The target is a type II toxin-antitoxin system YafQ family toxin from Levilactobacillus.

Target sequence: MTKIKIRQTRTFKRELKTLGKQHYPVSLIADCIQAIVTKDNAKKARIHDHALQGQWQGFREFHPARLQKHHGHYDGWIVIYQIDQSILTLTLVTTGSHDVLRIKKKSSF

Starting nanobody, the binder: QVQLVESGGGLVQVGGSLRLSCVVSGSIENLFLIGWYRQAPGKRREMVADIFSDGGTSYAGSVKGRFTISRDNAKKTSYLQMNNVKPEDTGVYYCRLLDDGFYWGQGTQVTVSS

The structures and the binding changes described here are both what a computational model predicts, not what anyone has observed.

## Trial 1: Phe32Tyr

The first trial made one mutation in the binder's first CDR loop, Phe32Tyr. (Residue numbers simply count along each chain.) It came out behind the starting design in the prediction, so the starting design remained the working design. Phe32 had lain against the target's Gln8. With tyrosine, the model gave no placement reliable enough to read contacts from. The ring is nearly the same, so the added polar hydroxyl may have been the problem.

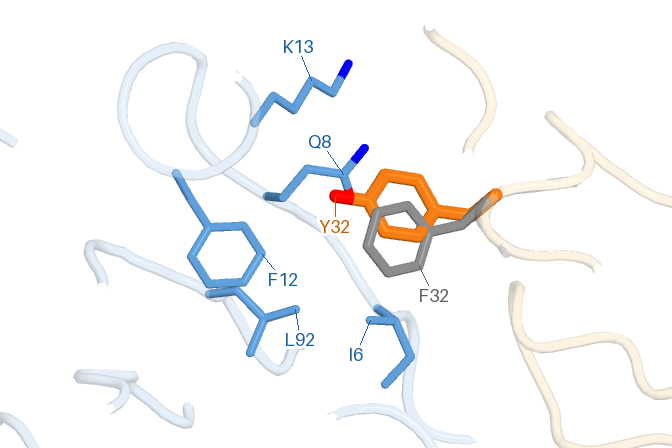
Phe32Tyr, with the old side chain in gray, the new one in orange and target residues Ile6, Gln8, Phe12, Lys13 and Leu92 in blue; the variant is laid onto the earlier pose. Each close-up shows one of several predicted models, with close polar atoms joined by dashes; a bond that most other predictions lack is treated as absent in the text.

## Trial 2: Phe52Ile

The next mutation, Phe52Ile, was in the second CDR loop. Predicted binding was improved, and isoleucine entered the working design. Phe52 had covered the target's Leu16 and Val26, whereas Ile52 rested on Lys17. Nearby, the binder's Leu33 picked up Val26, while Met47 let go of Ser27 and Phe102 let go of Val37. That is no clear gain in contacts, so they don't explain the result.

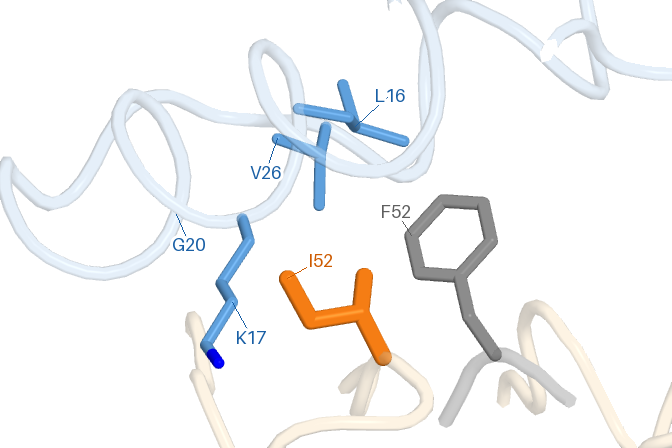
Phe52Ile beside target residues Leu16, Lys17, Gly20 and Val26.

## Trial 3: Asp54Asn and Asp100Pro

Two mutations came together: Asp54Asn in the second CDR loop and Asp100Pro in the third. The pair was strongly disfavored by the calculation and was dropped. Asp54 had packed against the target's Lys17, and the backbone of residue 100 had hydrogen-bonded with the backbone of Ile6. Neither new residue had a trustworthy position. Proline restricts the backbone and limits its hydrogen bonding, which may have hurt at 100, but the trial can't separate the two changes.

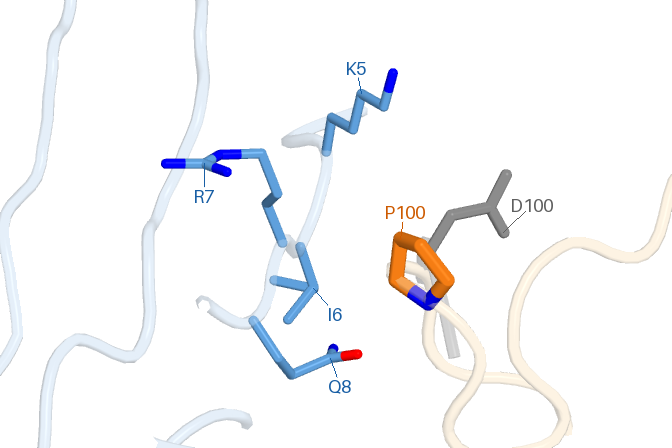
Asp100Pro, laid onto the earlier pose, with target residues Lys5, Ile6, Arg7 and Gln8.

## Trial 4: Asp54Thr

Here position 54 was changed alone, by the mutation Asp54Thr. The variant was less likely to bind than the working design, by the model, and was not kept. Thr54 still packed on the target's Lys17, but it had no negative charge to offer that lysine, a possible reason for the loss. Other contacts moved too. Leu33 traded Val26 for Ser27 and Ala30, and Ser58 gained a hydrogen bond to Ser27. Asp50 lost its bond to the backbone of Ser27, and Arg96 left Ala30.

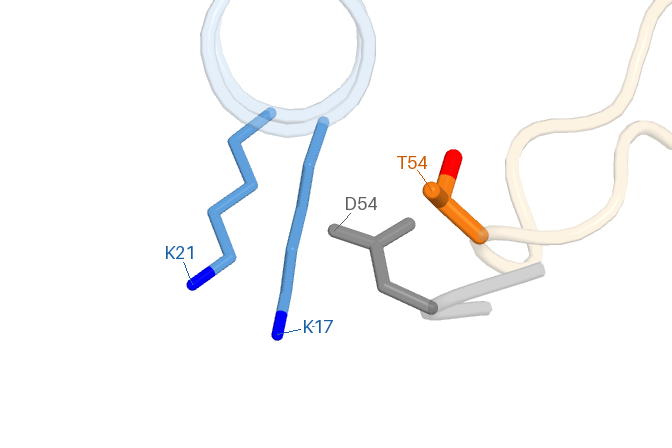
Asp54Thr near target residues Lys17 and Lys21.

## Trial 5: Asp50Leu, Asp54Gly and Asp99Asn

Three aspartates were replaced at once: Asp50Leu and Asp54Gly in the second CDR loop, and Asp99Asn in the third. The triple mutant was predicted to bind far worse, and the working design stood. Asp50 had packed on the target's Ser27 and hydrogen-bonded to both its side chain and its backbone. Asp54 had touched Lys17, and the backbone of residue 99 had bonded to Gln8. None of the replacements was placed with confidence. Leucine's side chain cannot hydrogen-bond, so losing Asp50 may have mattered, though the blame can't be divided.

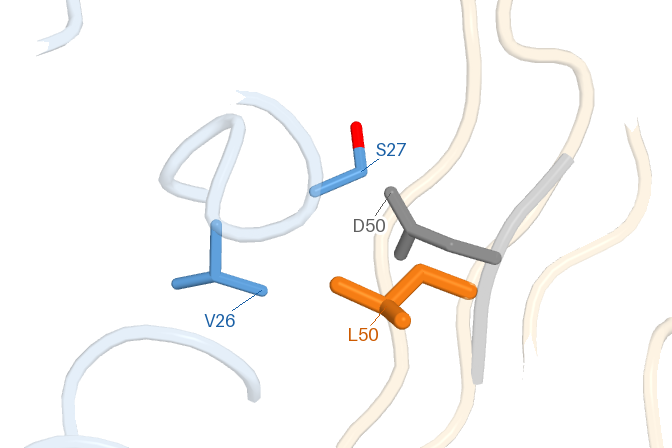
Asp50Leu beside target residues Val26 and Ser27.

## Trial 6: Gly56Val and Ser58Tyr

Two small residues in the second CDR loop were enlarged, by Gly56Val and Ser58Tyr. Together they came out ahead in the prediction, and both joined the working design. Gly56 had made only slight contact with the target's Gly20; Val56 packed on Lys17, Gly20 and Lys21. Ser58 had brushed Tyr24, Pro25 and Val26; Tyr58 settled on Pro25. The added surface may have outweighed the losses, which were Leu33's contact with Val26 and Asp50's hydrogen bonds to Ser27. Which mutation helped more is unknown.

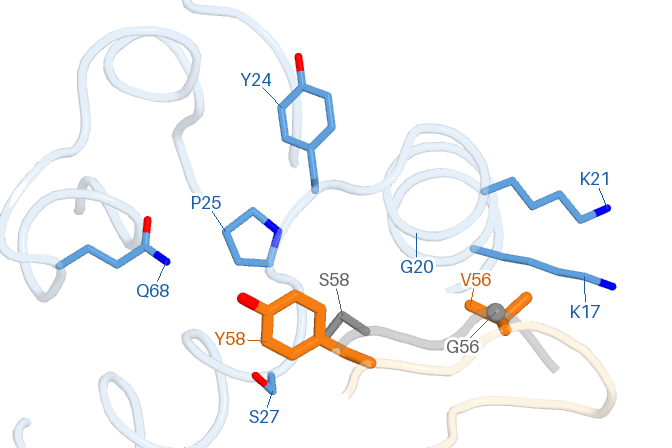
Gly56Val and Ser58Tyr among target residues Lys17, Gly20, Lys21, Tyr24, Pro25, Ser27 and Gln68.

## Trial 7: Ser53Asn

Still in the second CDR loop, the mutation was Ser53Asn. Predicted binding was reduced, and serine stayed. Ser53 had no lasting contact with the target at this stage, while Asn53 grazed Lys13. Asp50 even regained a hydrogen bond to Ser27. On contacts alone the variant looks no poorer, so the reason for its lower standing isn't visible.

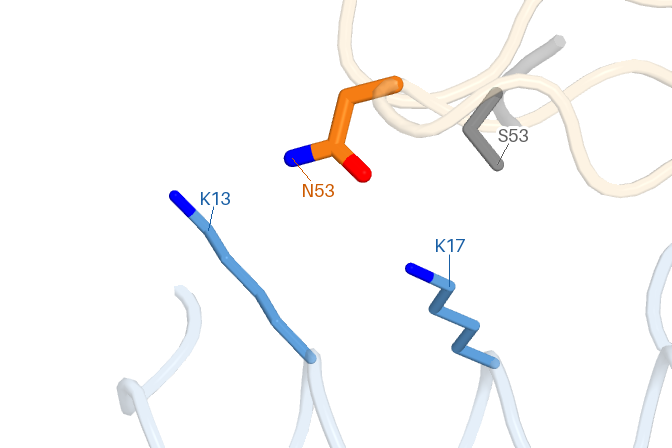
Ser53Asn near target residues Lys13 and Lys17.

## Trial 8: Leu33Gly

This trial stripped a side chain from the first CDR loop, with Leu33Gly. The mutation was predicted to impair binding severely, and it was rejected. Leu33 had touched the target's Ala30 only lightly, and Gly33 made no steady contact. The whole pose shifted. Phe32 reached Leu92, Asp50 bonded to Ser27 and Ser53 bonded to Gln8, but Phe32 left Lys13, Val56 left Gly20 and Leu98 left Ile6. Losing leucine's nonpolar bulk is the likeliest cause, since nothing else was changed.

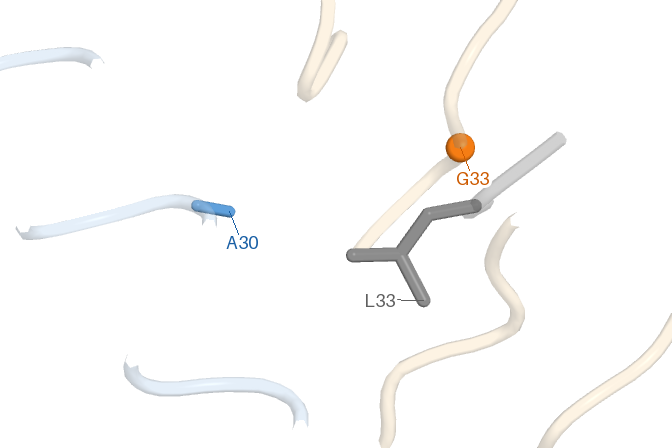
Leu33Gly beside target residue Ala30.

## Trial 9: Asn30Arg and Phe32Tyr

Two first-loop mutations were paired, Asn30Arg and Phe32Tyr. By the model, this variant was much less likely to bind, and the working design was unchanged. Asn30 had sat lightly by the target's Lys13, and Phe32 had packed on Gln8, Phe12, Lys13 and Leu16. Neither replacement had a dependable position. Arginine would have put a positive charge near a lysine, which may have been unfavorable. Tyr32 had already come out behind on its own, so both changes are suspects.

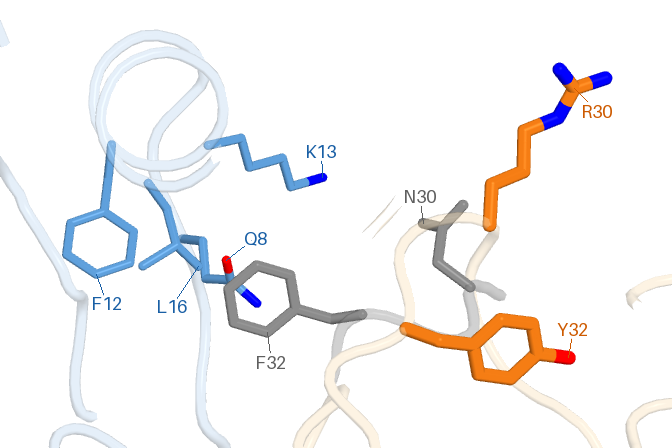
Asn30Arg and Phe32Tyr near target residues Gln8, Phe12, Lys13 and Leu16.

## Trial 10: Gly101Leu

Attention moved to the third CDR loop and a single mutation, Gly101Leu. It was disfavored by the calculation, and glycine was retained. Gly101 had just touched the target's Ile6. Leu101 packed on Ile33 instead, and Asp50 gained a hydrogen bond to Ser27. Both look like gains, so the contacts leave the poorer result unexplained.

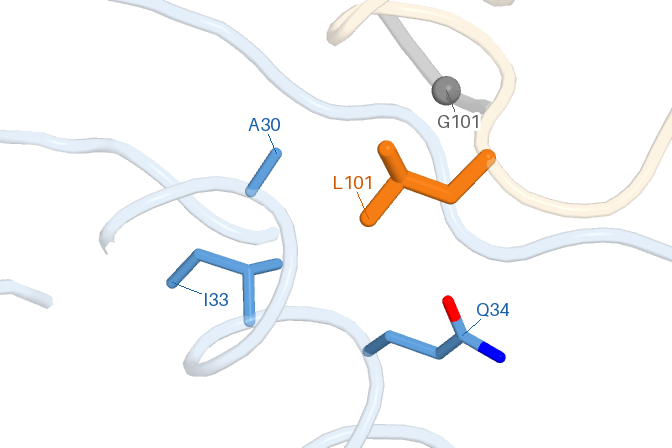
Gly101Leu with target residues Ala30, Ile33 and Gln34; the old binder is laid onto the new pose.

## Trial 11: Tyr58Asp, Arg96Tyr and Asp99His

Three mutations were combined: Tyr58Asp in the second CDR loop, with Arg96Tyr and Asp99His in the third. The combination fell far behind the working design in the prediction and went no further. Tyr58 had packed on the target's Pro25, Arg96 had lightly met Ala30, and the backbone of residue 99 had hydrogen-bonded to Gln8. No new contacts could be read with confidence. Aspartate has no aromatic ring to lay against a proline, which may be part of the answer.

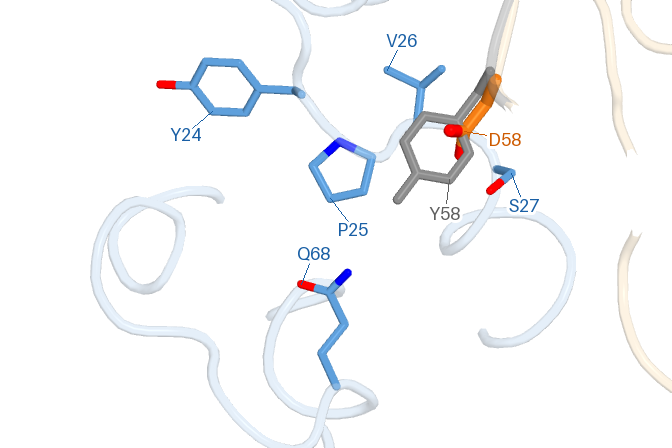
Tyr58Asp, laid onto the earlier pose, with target residues Tyr24, Pro25, Val26, Ser27 and Gln68.

## Trial 12: Asp50Tyr, Asp99Tyr and Gly101Tyr

Three tyrosines went in together: Asp50Tyr in the second CDR loop, and Asp99Tyr and Gly101Tyr in the third. Predicted binding was reduced, so none was adopted. The new contacts were plentiful. Tyr50 packed on the target's Val26 and Ser27, and Tyr101 on Val37. Tyr99 packed on Phe12, Leu16, Ile29, Ala30 and Leu92 and hydrogen-bonded to the backbone of Val26. But the pose shifted, costing Tyr58 its contact with Pro25, Leu98 its contact with Ile6, and residue 100 its backbone pairing with Ile6. Those losses may have outweighed the added aromatic surface.

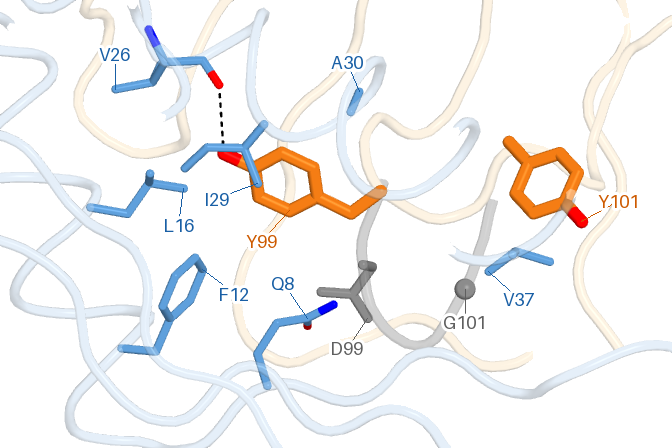
Asp99Tyr and Gly101Tyr among target residues Gln8, Phe12, Leu16, Val26, Ile29, Ala30 and Val37, with the old binder laid onto the new pose.

## Trial 13: Glu29Asp, Ile52Phe and Asp54Thr

This trial joined Glu29Asp in the first CDR loop to Ile52Phe and Asp54Thr in the second. Taken together, the three were strongly favored by the calculation, and all became part of the working design. Asp29 formed a salt bridge with the target's Arg7, where Glu29 had held nothing steadily. Phe52 covered Leu16 and Val26, where Ile52 had touched only Leu16. Thr54 packed on Lys13, whereas Asp54 had by then lost any steady partner.

The pose shifted as well. Asn30 hydrogen-bonded to the backbone of Ile6, and Phe32 reached Ile6 and Leu92. In exchange, Phe32 left Lys13, Val56 left Gly20 and Leu98 left Ile6. Better nonpolar cover from Phe52 may have contributed. However, isoleucine had been preferred there in trial 2, and Asp54Thr had lost alone in trial 4, so the benefit probably depends on the surroundings. No single mutation can be credited.

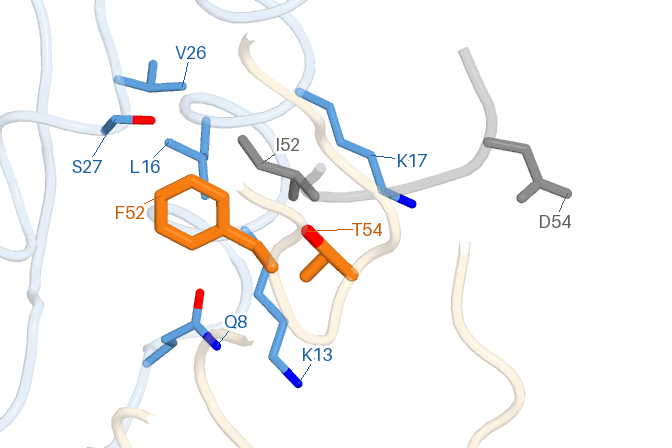
Ile52Phe and Asp54Thr among target residues Gln8, Lys13, Leu16, Lys17, Val26 and Ser27.

## Trial 14: Asp50Tyr

Asp50Tyr returned, this time alone. It was predicted to impair binding badly, and aspartate stayed. Asp50 had packed on the target's Ser27 and hydrogen-bonded to it. The model found no convincing position for Tyr50. A large ring in place of a small acid may simply have fitted poorly in this pose.

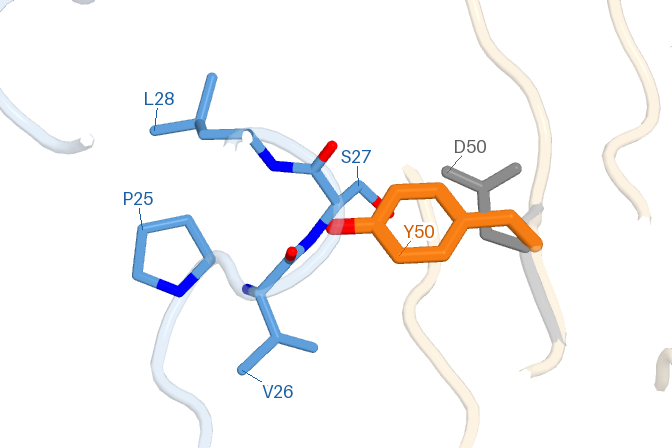
Asp50Tyr, laid onto the earlier pose, beside target residues Pro25, Val26, Ser27 and Leu28.

## Trial 15: Asp50His, Thr54Asn and Phe102Trp

The mutations were Asp50His and Thr54Asn in the second CDR loop and Phe102Trp in the third. As a set they were far less likely to bind, by the model, and were set aside. Locally, little seemed wrong. His50 kept both the packing and the hydrogen bond to the target's Ser27, Asn54 exchanged packing on Lys13 for a hydrogen bond to its backbone, and Trp102 added Ala30 to Gln34. Elsewhere, Tyr58 left Tyr24 and Arg96 lost its salt bridge with Asp31. Losing that pairing of opposite charges may account for some of the drop.

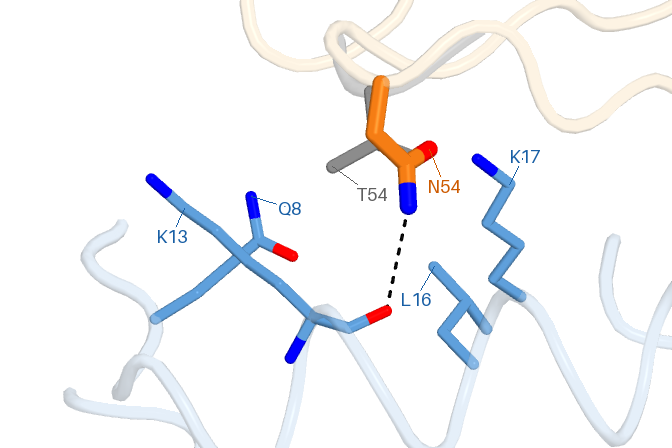
Thr54Asn near target residues Gln8, Lys13, Leu16 and Lys17.

## Trial 16: Ile28Thr and Asp29Glu

Two neighbors in the first CDR loop changed, by Ile28Thr and Asp29Glu. Predicted binding was essentially unchanged, and the working design was left as it was. Residue 28 had no steady contact with the target before or after. Asp29 had paired with Arg7, while Glu29 packed on Lys5 instead. Both acids carry a negative charge and both found a basic residue, which may be why the swap was neutral.

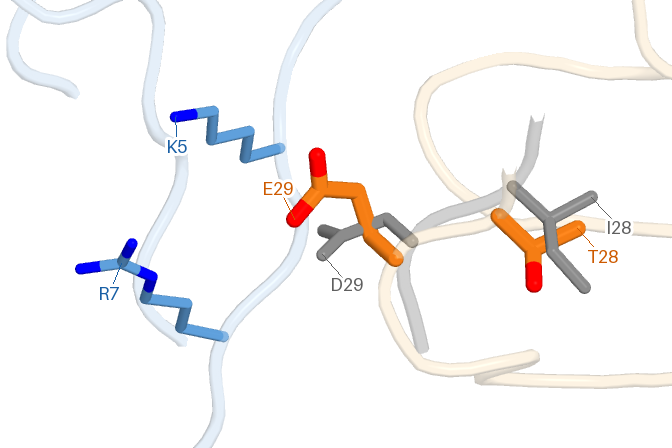
Ile28Thr and Asp29Glu near target residues Lys5 and Arg7.

## Trial 17: Asp29Glu, Asp99Asn and Asp100Leu

Asp29Glu came back, joined by Asp99Asn and Asp100Leu in the third CDR loop. This group came out far behind in the prediction, and none of it was kept. Glu29 found no steady partner this time. Asn99 still skimmed the target's Ile4 and Ile6, adding Lys5. Leu100 kept the backbone pairing with Ile4 but moved from Lys3 to Lys5. Asn30 lost its hydrogen bond to the backbone of Ile6, and Arg96 its salt bridge with Asp31. Removing two negative charges beside a lysine-rich stretch may have hurt, though the mutations weren't tested separately.

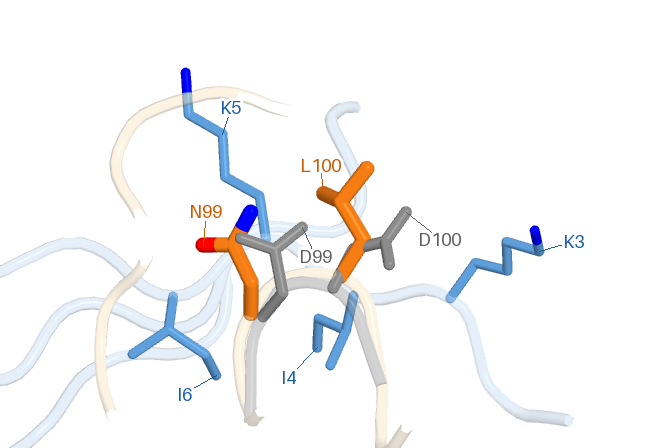
Asp99Asn and Asp100Leu beside target residues Lys3, Ile4, Lys5 and Ile6.

## Trial 18: Asp100Ser and Phe102Val

The last trial paired two third-loop mutations, Asp100Ser and Phe102Val. The model saw no real difference in binding, and the working design kept its original residues. Ser100 still packed on the target's Lys3 and kept the backbone pairing with Ile4, and Val102 still packed on Gln34. Leu33 also gained Ala30, Tyr37 a hydrogen bond to Asp31, and Arg96 one to Gln34. The preserved local contacts fit a neutral result.

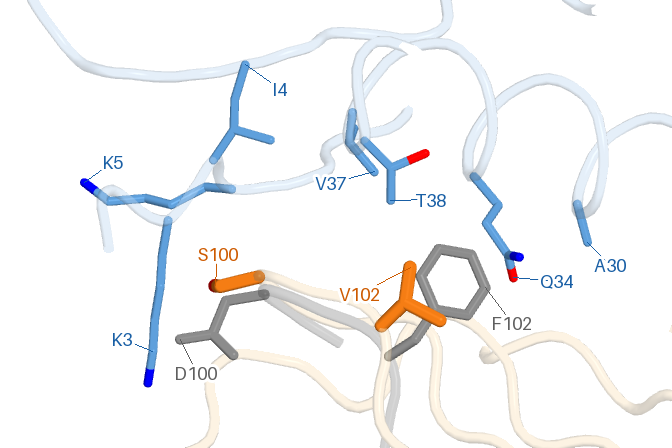
Asp100Ser and Phe102Val among target residues Lys3, Ile4, Lys5, Ala30, Gln34, Val37 and Thr38.

## The final design

The best design overall was the one reached in trial 13, with a large predicted improvement over the start. It differs from the starting nanobody by Glu29Asp, Asp54Thr, Gly56Val and Ser58Tyr; position 52 is phenylalanine again.

Final sequence: QVQLVESGGGLVQVGGSLRLSCVVSGSIDNLFLIGWYRQAPGKRREMVADIFSTGVTYYAGSVKGRFTISRDNAKKTSYLQMNNVKPEDTGVYYCRLLDDGFYWGQGTQVTVSS

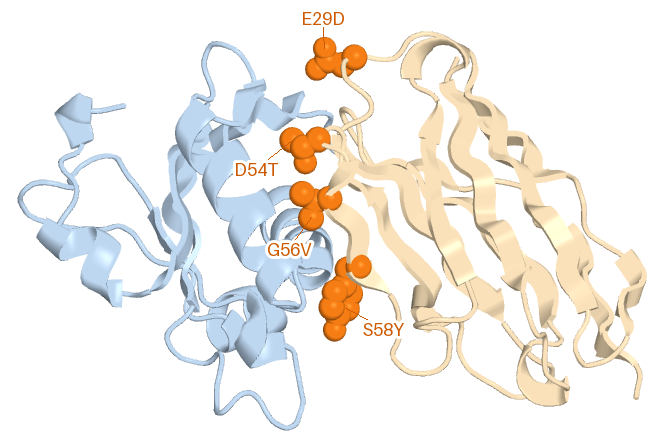
The whole final complex, with the target in pale blue, the binder in pale orange and the side chains that differ from the start as orange spheres.

## What this target wants from a binder

The predictions favor a binder that combines nonpolar cover with well-placed charges.

In the first CDR loop, they favor phenylalanine at 32, against the target's Ile6, Gln8 and Leu92, and leucine at 33. Tyrosine at 32 and glycine at 33 each lost alone. An acid at 29 suits the basic Lys5 and Arg7, and aspartate and glutamate looked interchangeable when tested with a change at 28.

In the second loop, aspartate at 50 is the clearest polar need, meeting Ser27. Tyrosine there failed alone, and leucine and histidine failed in combinations. Position 52 wants a nonpolar side chain, with the choice between isoleucine and phenylalanine depending on the pose. Threonine at 54 also depends on its surroundings. Valine at 56 and tyrosine at 58 were favored as a pair, over Lys17 and the stretch from Tyr24 to Ser27. Serine at 53 was preferred to asparagine.

In the third loop, Arg96 pairs with Asp31, and Leu98, never varied, covers Ala30 and Ile33. Position 100 tolerated serine alongside valine at 102, but proline and leucine at 100 appeared only in losing groups. Glycine at 101 is best left alone.

The main things to avoid are extra positive charge near Lys13, loss of nonpolar bulk at 33, and large replacements at 50. New contacts are also a poor guide by themselves: several variants gained them and still fell behind in the prediction.